# A nanobody against glucosidase 2 subunit beta-like

This site on the glucosidase 2 subunit beta-like protein of Euteleostomi asks a binder to handle two kinds of chemistry at once. Built mostly from loops, it sets tryptophan, tyrosine and histidine rings among charged and polar groups. A binder has to cover the rings without leaving their neighbors stripped of water and short of partners.

Target sequence: MLFCTLTVLAAEETRDDYRLTEKHLYQIKEDIRKLEEELSMDFGPHHEFVFMHRECYEITNEYVYKICPFHKVTQKSKQGGMETLLGVWGSWAGSEENKYSMMKFEDGAPCWQGPYRSVQVKLLCGEQTAVMSSAEPSHCEYLFELQTPAACNQPAPALKHEEL

Starting nanobody (VHH): QVQLVESGGGLVQAGGSLKVSCAASGRALSELNTAWFRQAPGKEREFVSGISDTGYTFYADSVKGRFTISRDNTKNTVSLQMDSLKPEDTAVYYCAAIDPDSSPSPDPDDLDYWGQGTQVTVSS

This is the structural model for those sequences.
Amino acid sequence: MLFCTLTVLAAEETRDDYRLTEKHLYQIKEDIRKLEEELSMDFGPHHEFVFMHRECYEITNEYVYKICPFHKVTQKSKQGGMETLLGVWGSWAGSEENKYSMMKFEDGAPCWQGPYRSVQVKLLCGEQTAVMSSAEPSHCEYLFELQTPAACNQPAPALKHEEL
Amino acid sequence: QVQLVESGGGLVQAGGSLKVSCAASGRALSELNTAWFRQAPGKEREFVSGISDTGYTFYADSVKGRFTISRDNTKNTVSLQMDSLKPEDTAVYYCAAIDPDSSPSPDPDDLDYWGQGTQVTVSS
Repeated sequence: MLFCTLTVLAAEETRDDYRLTEKHLYQIKEDIRKLEEELSMDFGPHHEFVFMHRECYEITNEYVYKICPFHKVTQKSKQGGMETLLGVWGSWAGSEENKYSMMKFEDGAPCWQGPYRSVQVKLLCGEQTAVMSSAEPSHCEYLFELQTPAACNQPAPALKHEEL
Repeated sequence: QVQLVESGGGLVQAGGSLKVSCAASGRALSELNTAWFRQAPGKEREFVSGISDTGYTFYADSVKGRFTISRDNTKNTVSLQMDSLKPEDTAVYYCAAIDPDSSPSPDPDDLDYWGQGTQVTVSS
């Protein structure tokens, strides 16, 4: 009796230790995946935009719009409810002079009598990071203006940056 | 839980004008895509005009330039102004609506909410 009881208790402790280790392994794998994702992203030549990663910025107009740089853009009713996907992070889409002047999000929800939803976010110099305007200049193609201190130093010719 | 009620139908002479309206309850039309369909006796329902949740408008070729769709968000209504009416415009006019993230087609099978219809008759 005593020997069988000790054997069962030892097996239960081993099973619990395995499950705890499995949970830790899962968490470590998730942390690695997140770090690899961050390393693959272009946050600017001096990582000026990394502070926006995993942050979201909102503006209310006809909907509550939520812009999460490097992730997605969504909208929802002002009365709450489910979010509609407007686009998933694609790339920097600015001009040849400054590719970091515009963000592009693609592959949003289907659009009635239009293309799948997509978003452009124009970056502007400002003291605080905030969404300043929302528009839909073409059907289901959205344009937001996001001000940020990170946009105040437009990229210059490479020789200038190398001196600093 | 969206209810749509059409009004403003009637009898009008060819070349005349008529305005039909669709009042909604339960949800704001500014959060829906709204369309007018029509059905003449013995025919299938056909798309007439639509307005998206953000105000983009669409027209069937047969009515383009003669019909104007509009929305009043304060009254939660969508209206169809019909000018230069022809006898072939005679039909029951239906208001319909769907969530904005739905199918990209104006197919009547893709619309979730329907009104009961209002008769428009254009005499020669």

All structures and binding effects described here are computed, and none is measured. Residues are numbered sequentially along each chain, not by an antibody scheme. Each trial applies script-chosen mutations to the incumbent, the best design so far.

In the starting model, binder Asn33, Ala35, Phe47 and Phe58 gather around target Trp112. Of the binder's three variable loops, CDR1 also meets target Tyr63 and Ser77, CDR2 reaches Tyr63 and the stretch from Glu136 to His139, and CDR3 lies along Thr84, Trp112, Gln113 and Arg117.

## Around target Tyr63 and Gln113

In trial 1, the E31D+S52I+S102H variant shows greatly reduced predicted binding. In the incumbent, binder Glu31 rests against target Tyr63 and Ser77 and hydrogen-bonds to the latter, while binder Ser52 and Ser102 only graze the region of target Trp112. Aspartate may be too short to keep that bond, or isoleucine may crowd the surface. The variant cannot be placed reliably on the target, so both ideas are conjecture.

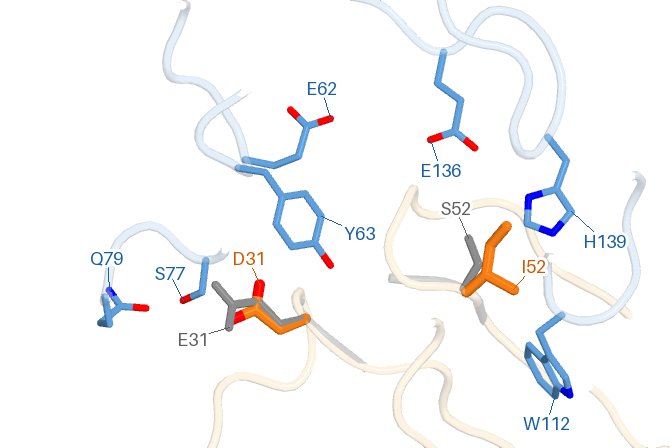
E31D and S52I overlaid on the earlier pose near target Tyr63, Ser77, Trp112 and His139, with old side chains gray, new ones orange and target residues blue. These views use one predicted model apiece and draw its polar contacts as dashes; a bond that most other predictions lack is treated as absent in the text.

Upon P100I+P104G in trial 2, the complex is predicted to form more readily, and the variant becomes the incumbent. In CDR3, Ile100 keeps proline's backbone hydrogen bond to target Arg117 and adds packing against target Tyr63. Binder Gly104 gives up a backbone hydrogen bond with target Gln113. The added nonpolar contact may outweigh that loss, although removing two prolines also frees the loop, and neither mutation is tested alone.

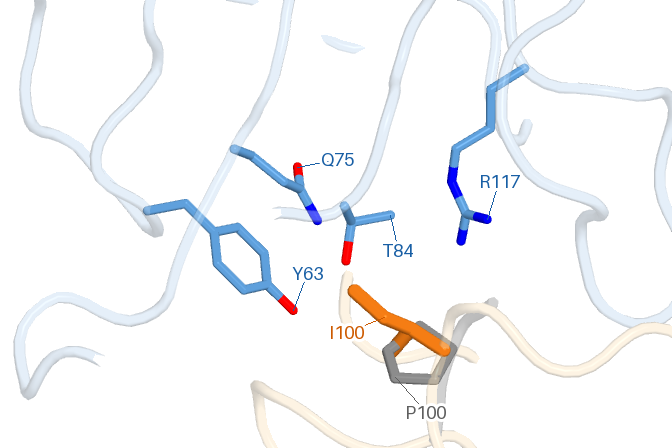
P100I with target Tyr63, Gln75, Thr84 and Arg117.

Trial 3 sets G50Y+Y56N+G104F against the incumbent, and the incumbent has a wide advantage in predicted binding. Binder Tyr56, in CDR2, lies against target Glu136, Ser138 and His139 and hydrogen-bonds to the backbone of that loop, a reach asparagine is unlikely to match. The two binder glycines skim target Trp112, where there may be no room for added rings. No dependable model of the complex emerges to separate these effects.

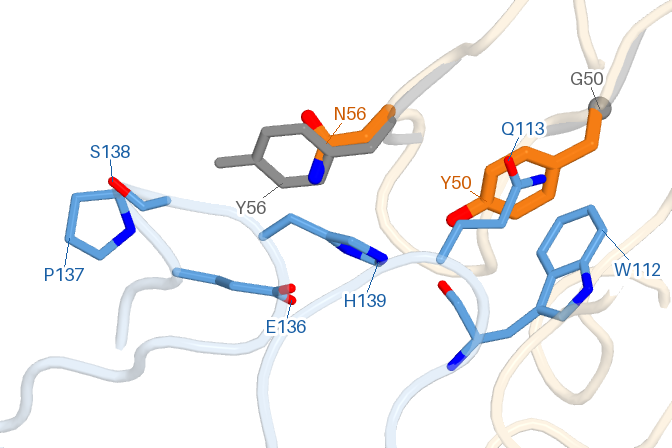
Y56N and G50Y overlaid on the earlier pose, with target Trp112, Gln113 and Glu136 through His139.

For F58I+G104S in trial 4, predicted binding goes down sharply, and the pair is dropped. Binder Phe58, in CDR2, spans target Trp112, Gln113 and His139, whereas Gly104 makes only glancing contact. Isoleucine offers less flat surface and serine restricts the backbone more than glycine, but with the variant's position uncertain, the contacts do not settle the cause.

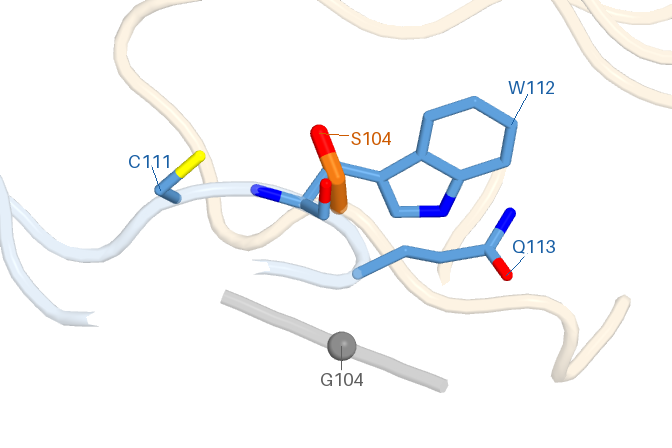
G104S overlaid on the earlier pose beside target Cys111, Trp112 and Gln113.

## CDR2 and the surface around target Glu136

With T54Y+Y56R+I100Y applied in trial 5, binding is expected to be much reduced, and no trustworthy bound arrangement results. The incumbent's Thr54 hydrogen-bonds to target Glu136, beside the loop held by binder Tyr56. Arginine might seem to suit an acidic neighbor, but it replaces a rigid ring with a flexible chain. The new tyrosines also add bulk at two existing contacts, so any of the three could be responsible.

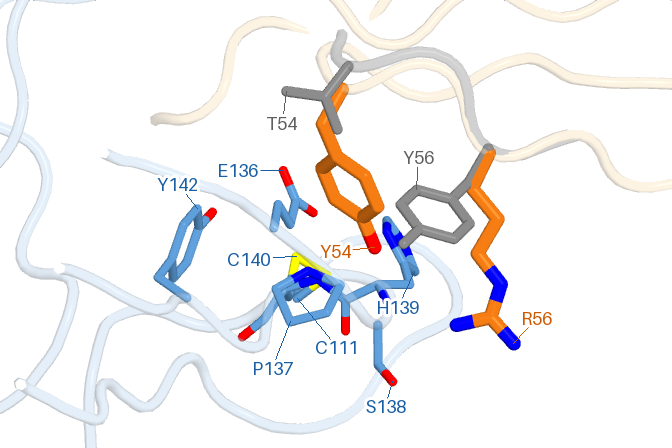
Y56R and T54Y overlaid on the earlier pose, with target Glu136, Ser138, His139 and Tyr142.

Trial 6, E31F+T34E+Y56F, is computed to be strongly affinity-reducing. The variant has no clear placement, but phenylalanine cannot make the side-chain hydrogen bonds available to binder Glu31 and Tyr56, which engage target Ser77 and the Glu136 loop respectively. Binder Thr34 scarcely meets target Trp112, and a charge at this CDR1 position may carry its own cost.

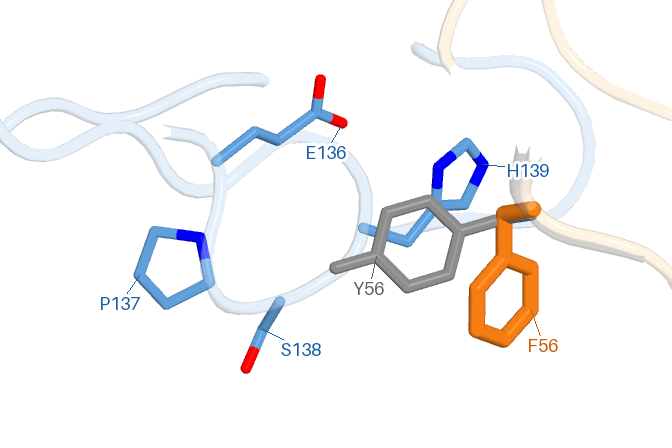
Y56F overlaid on the earlier pose against target Glu136, Pro137, Ser138 and His139.

In trial 7, the Y56N+I100F+S105R variant shows far weaker predicted binding and no well-defined complex. It again removes the binder's Tyr56 ring from the Glu136 loop. It also enlarges binder Ile100, which lies on target Tyr63, and Ser105, which now just brushes target Trp112. Lost CDR2 contact and a crowded CDR3 are both plausible causes.

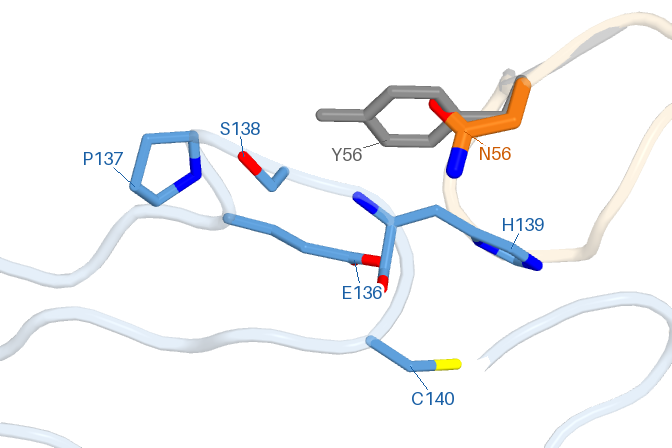
Y56N overlaid on the earlier pose next to target Glu136 through Cys140.

Upon T54K+I98V+S102R in trial 8, the modelled complex forms more readily, and all three mutations carry forward. Where binder Thr54 engaged only target Glu136, Lys54 forms salt bridges with Glu62 and Glu136, packs against both and Tyr63, and hydrogen-bonds to Tyr65. A long chain with a positive tip suits this acidic, aromatic patch.

In CDR3, Val98 has less contact with target Trp112 than isoleucine had, Arg102 stays as peripheral as serine was, and Pro106 leaves target Gln113. Lysine is therefore the likeliest source of the gain, though no variant isolates it.

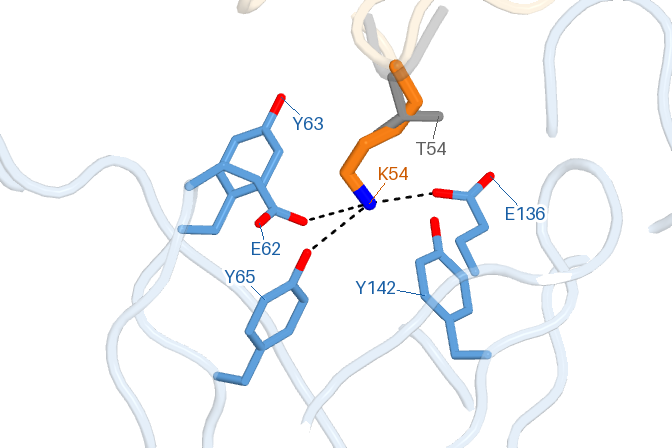
T54K among target Glu62, Tyr63, Tyr65, Glu136 and Tyr142.

## Around target Trp112

Trial 9 compares S52T+F58K+S105T with the incumbent, and predicted binding heavily favors the incumbent. Both binder serines sit at the fringe of target Trp112, while binder Phe58 packs directly against it. The variant's binding mode is unresolved, but burying a lysine charge there could be costly, and the branched threonines might fit poorly.

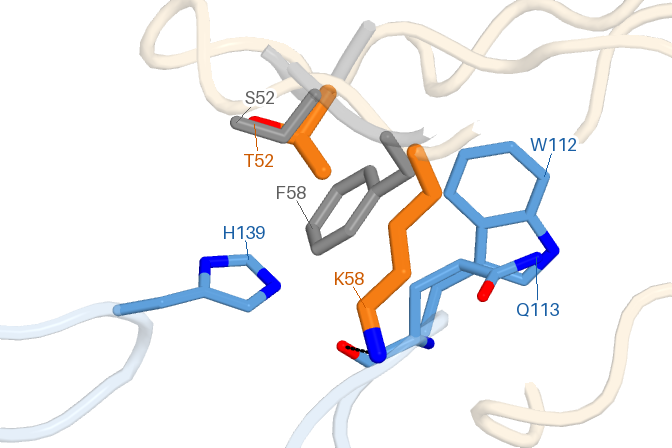
F58K and S52T with target Trp112, Gln113 and His139.

For F58I+G104S+L111M in trial 10, predicted binding goes up, making this the incumbent. Binder Ile58 keeps contact with target Trp112 and Gln113 but not His139. Ser104 restores the binder's backbone hydrogen bond with Gln113, and its Met111 reaches Trp112, whereas leucine had no lasting contact. Elsewhere, binder Asp101 and Pro106 gain packing on target Thr84 and Trp112 respectively. In exchange, binder Phe47 leaves Trp112, and target Glu136 loses its packing with Lys54 and its backbone hydrogen bond with Tyr56.

The same F58I+G104S pair fares badly in trial 4. The difference could come from the flexible methionine settling against the tryptophan, from the mutations adopted in trial 8, or from both. A mutation's value depends on the sequence around it.

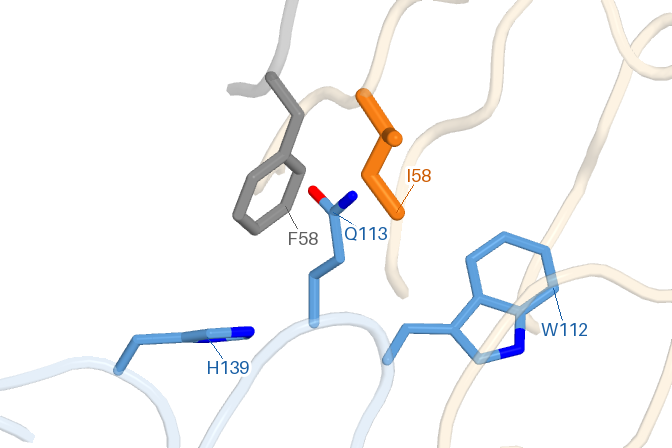
F58I beside target Trp112, Gln113 and His139.

With Y56R+S103D+S104I applied in trial 11, binding is expected to be far weaker. The incumbent's Tyr56 still leans on target His139, its Ser103 lightly touches target Pro110 through Trp112, and its Ser104 bonds to the Gln113 backbone. No reliable complex is obtained. Losing the ring may matter, as may adding a charge and a branched side chain to this part of CDR3.

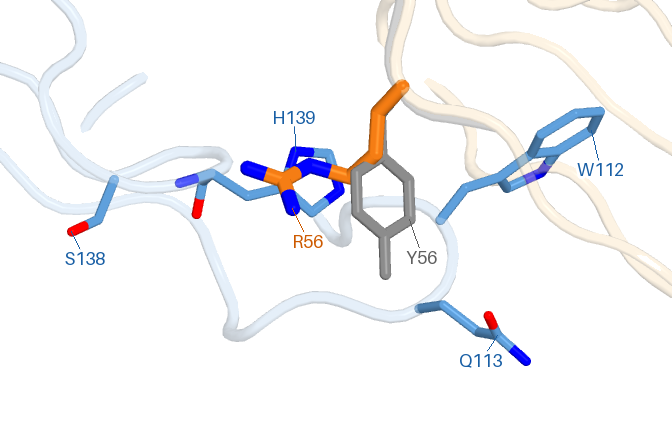
Y56R overlaid on the earlier pose near target Trp112, Gln113, Ser138 and His139.

## Target Thr84, Arg117 and the flanks of Trp112

Trial 12, I100T+M111W, is predicted to be severely affinity-reducing and leaves the binder's position in doubt. In the incumbent, Ile100 now rests on target Thr84 and retains its backbone bond to Arg117. Threonine offers less nonpolar surface there, and tryptophan may be too bulky for the space that binder Met111 occupies against target Trp112.

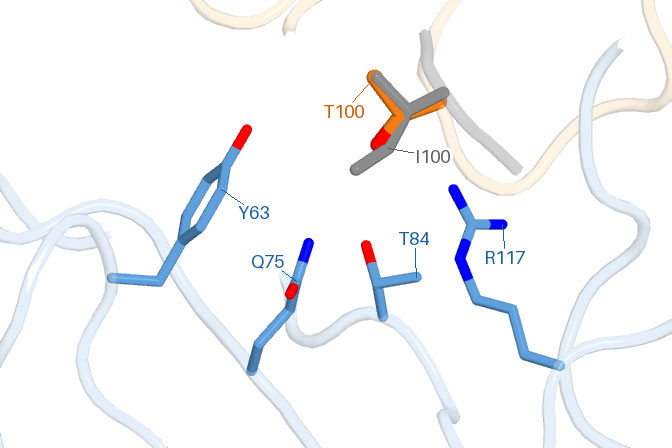
I100T with target Tyr63, Gln75, Thr84 and Arg117.

In trial 13, the G50N+I58L variant shows much poorer computed binding, with no convincing docked structure. Binder Gly50 lies at the edge of target Trp112, so a side chain there might intrude, which would also fit trial 3. Leucine branches differently from binder Ile58 and could instead upset the packing on target Trp112 and Gln113.

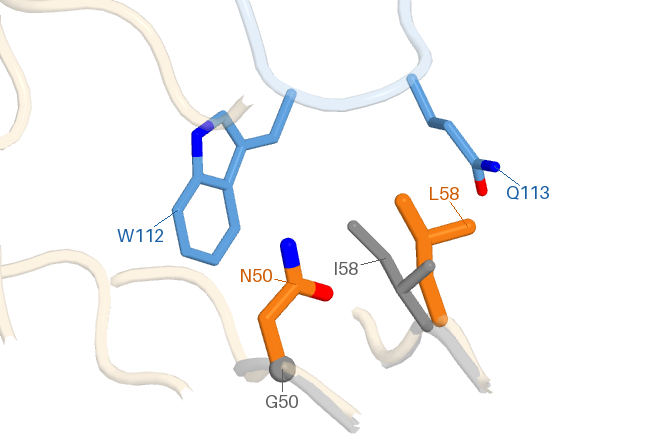
I58L and G50N overlaid on the earlier pose beside target Trp112 and Gln113.

Upon N33M+I100T in trial 14, the complex is predicted to form far less readily. Binder Met33 lies on target Trp112 as asparagine did. Binder Thr100 stays against target Thr84 and gains a hydrogen bond to Gln75, but loses the backbone bond to Arg117.

New contacts join binder Asp53, Tyr59 and Asp101 to target Tyr63, Gln113 and Cys111 respectively, while binder Glu31 lets go of target Tyr63 and Ser77. The lost interactions may be worth more than their replacements, so fresh contacts alone are a poor guide.

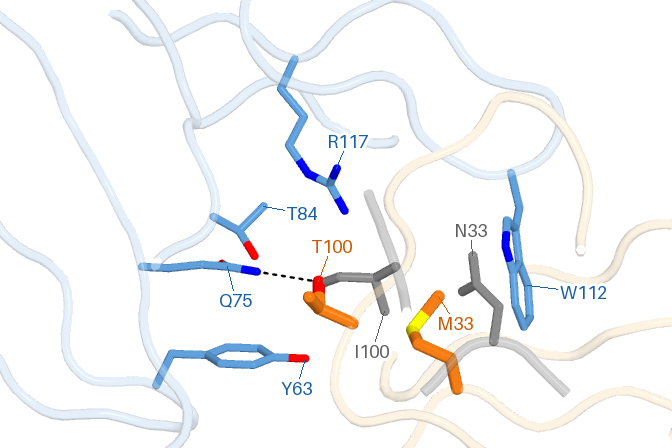
I100T and N33M with target Tyr63, Gln75, Thr84, Trp112 and Arg117.

Trial 15 sets T34W+Y56N+I100L against the incumbent, which keeps a large advantage in predicted binding. The mutations put a bulky ring at a position marginal to target Trp112, remove the ring that covers target His139, and reshape the side chain on target Thr84. With no secure placement for the variant, their shares of the loss are unknown.

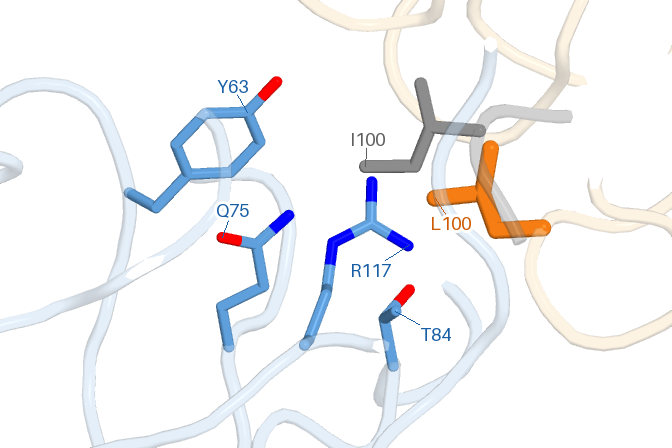
I100L overlaid on the earlier pose near target Tyr63, Gln75, Thr84 and Arg117.

## The whole interface

The best design is that of trial 10, which carries T54K+F58I+I98V+P100I+S102R+P104S+L111M relative to the start. It is predicted to bind far better than the starting nanobody, and its interface is modelled with confidence.

Final sequence: QVQLVESGGGLVQAGGSLKVSCAASGRALSELNTAWFRQAPGKEREFVSGISDKGYTIYADSVKGRFTISRDNTKNTVSLQMDSLKPEDTAVYYCAAVDIDRSSSPDPDDMDYWGQGTQVTVSS

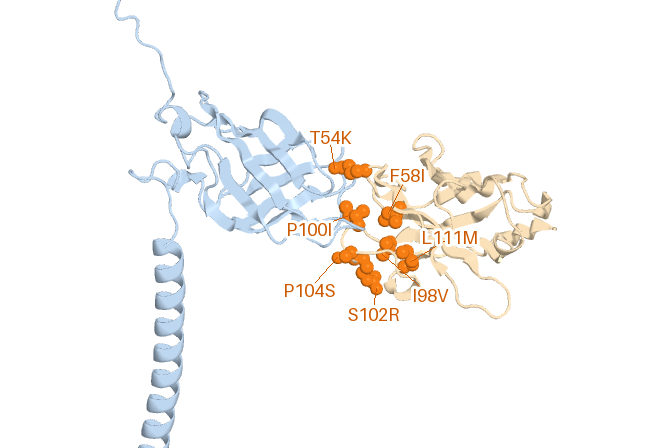
The final complex, with the target pale blue, the binder pale orange and side chains that differ from the start as orange spheres.

The predictions favor a binder that surrounds target Trp112 with mostly nonpolar side chains of modest size, here Asn33, Ala35, Ile58, Val98 (back in contact in the final model), Pro106 and Met111. They favor a long cation at binder position 54, between target Glu62 and Glu136. In CDR3 they favor isoleucine at 100, packed with Asp101 on target Thr84, and a backbone that bonds from positions 100 and 104 to target Arg117 and Gln113. At the rim, binder Glu31 and Asp53 hydrogen-bond to target Ser77 and Tyr63, and binder Tyr56 covers target His139.

What to avoid is less certain, because every trial combines mutations. Each variant that replaces binder Glu31, Tyr56 or Ile100, adds a side chain at Gly50, enlarges Thr34 or puts a charge at 58 is predicted to bind far worse. The predictions thus favor keeping those residues, keeping position 58 hydrophobic, and placing positive charge where the target offers acidic partners.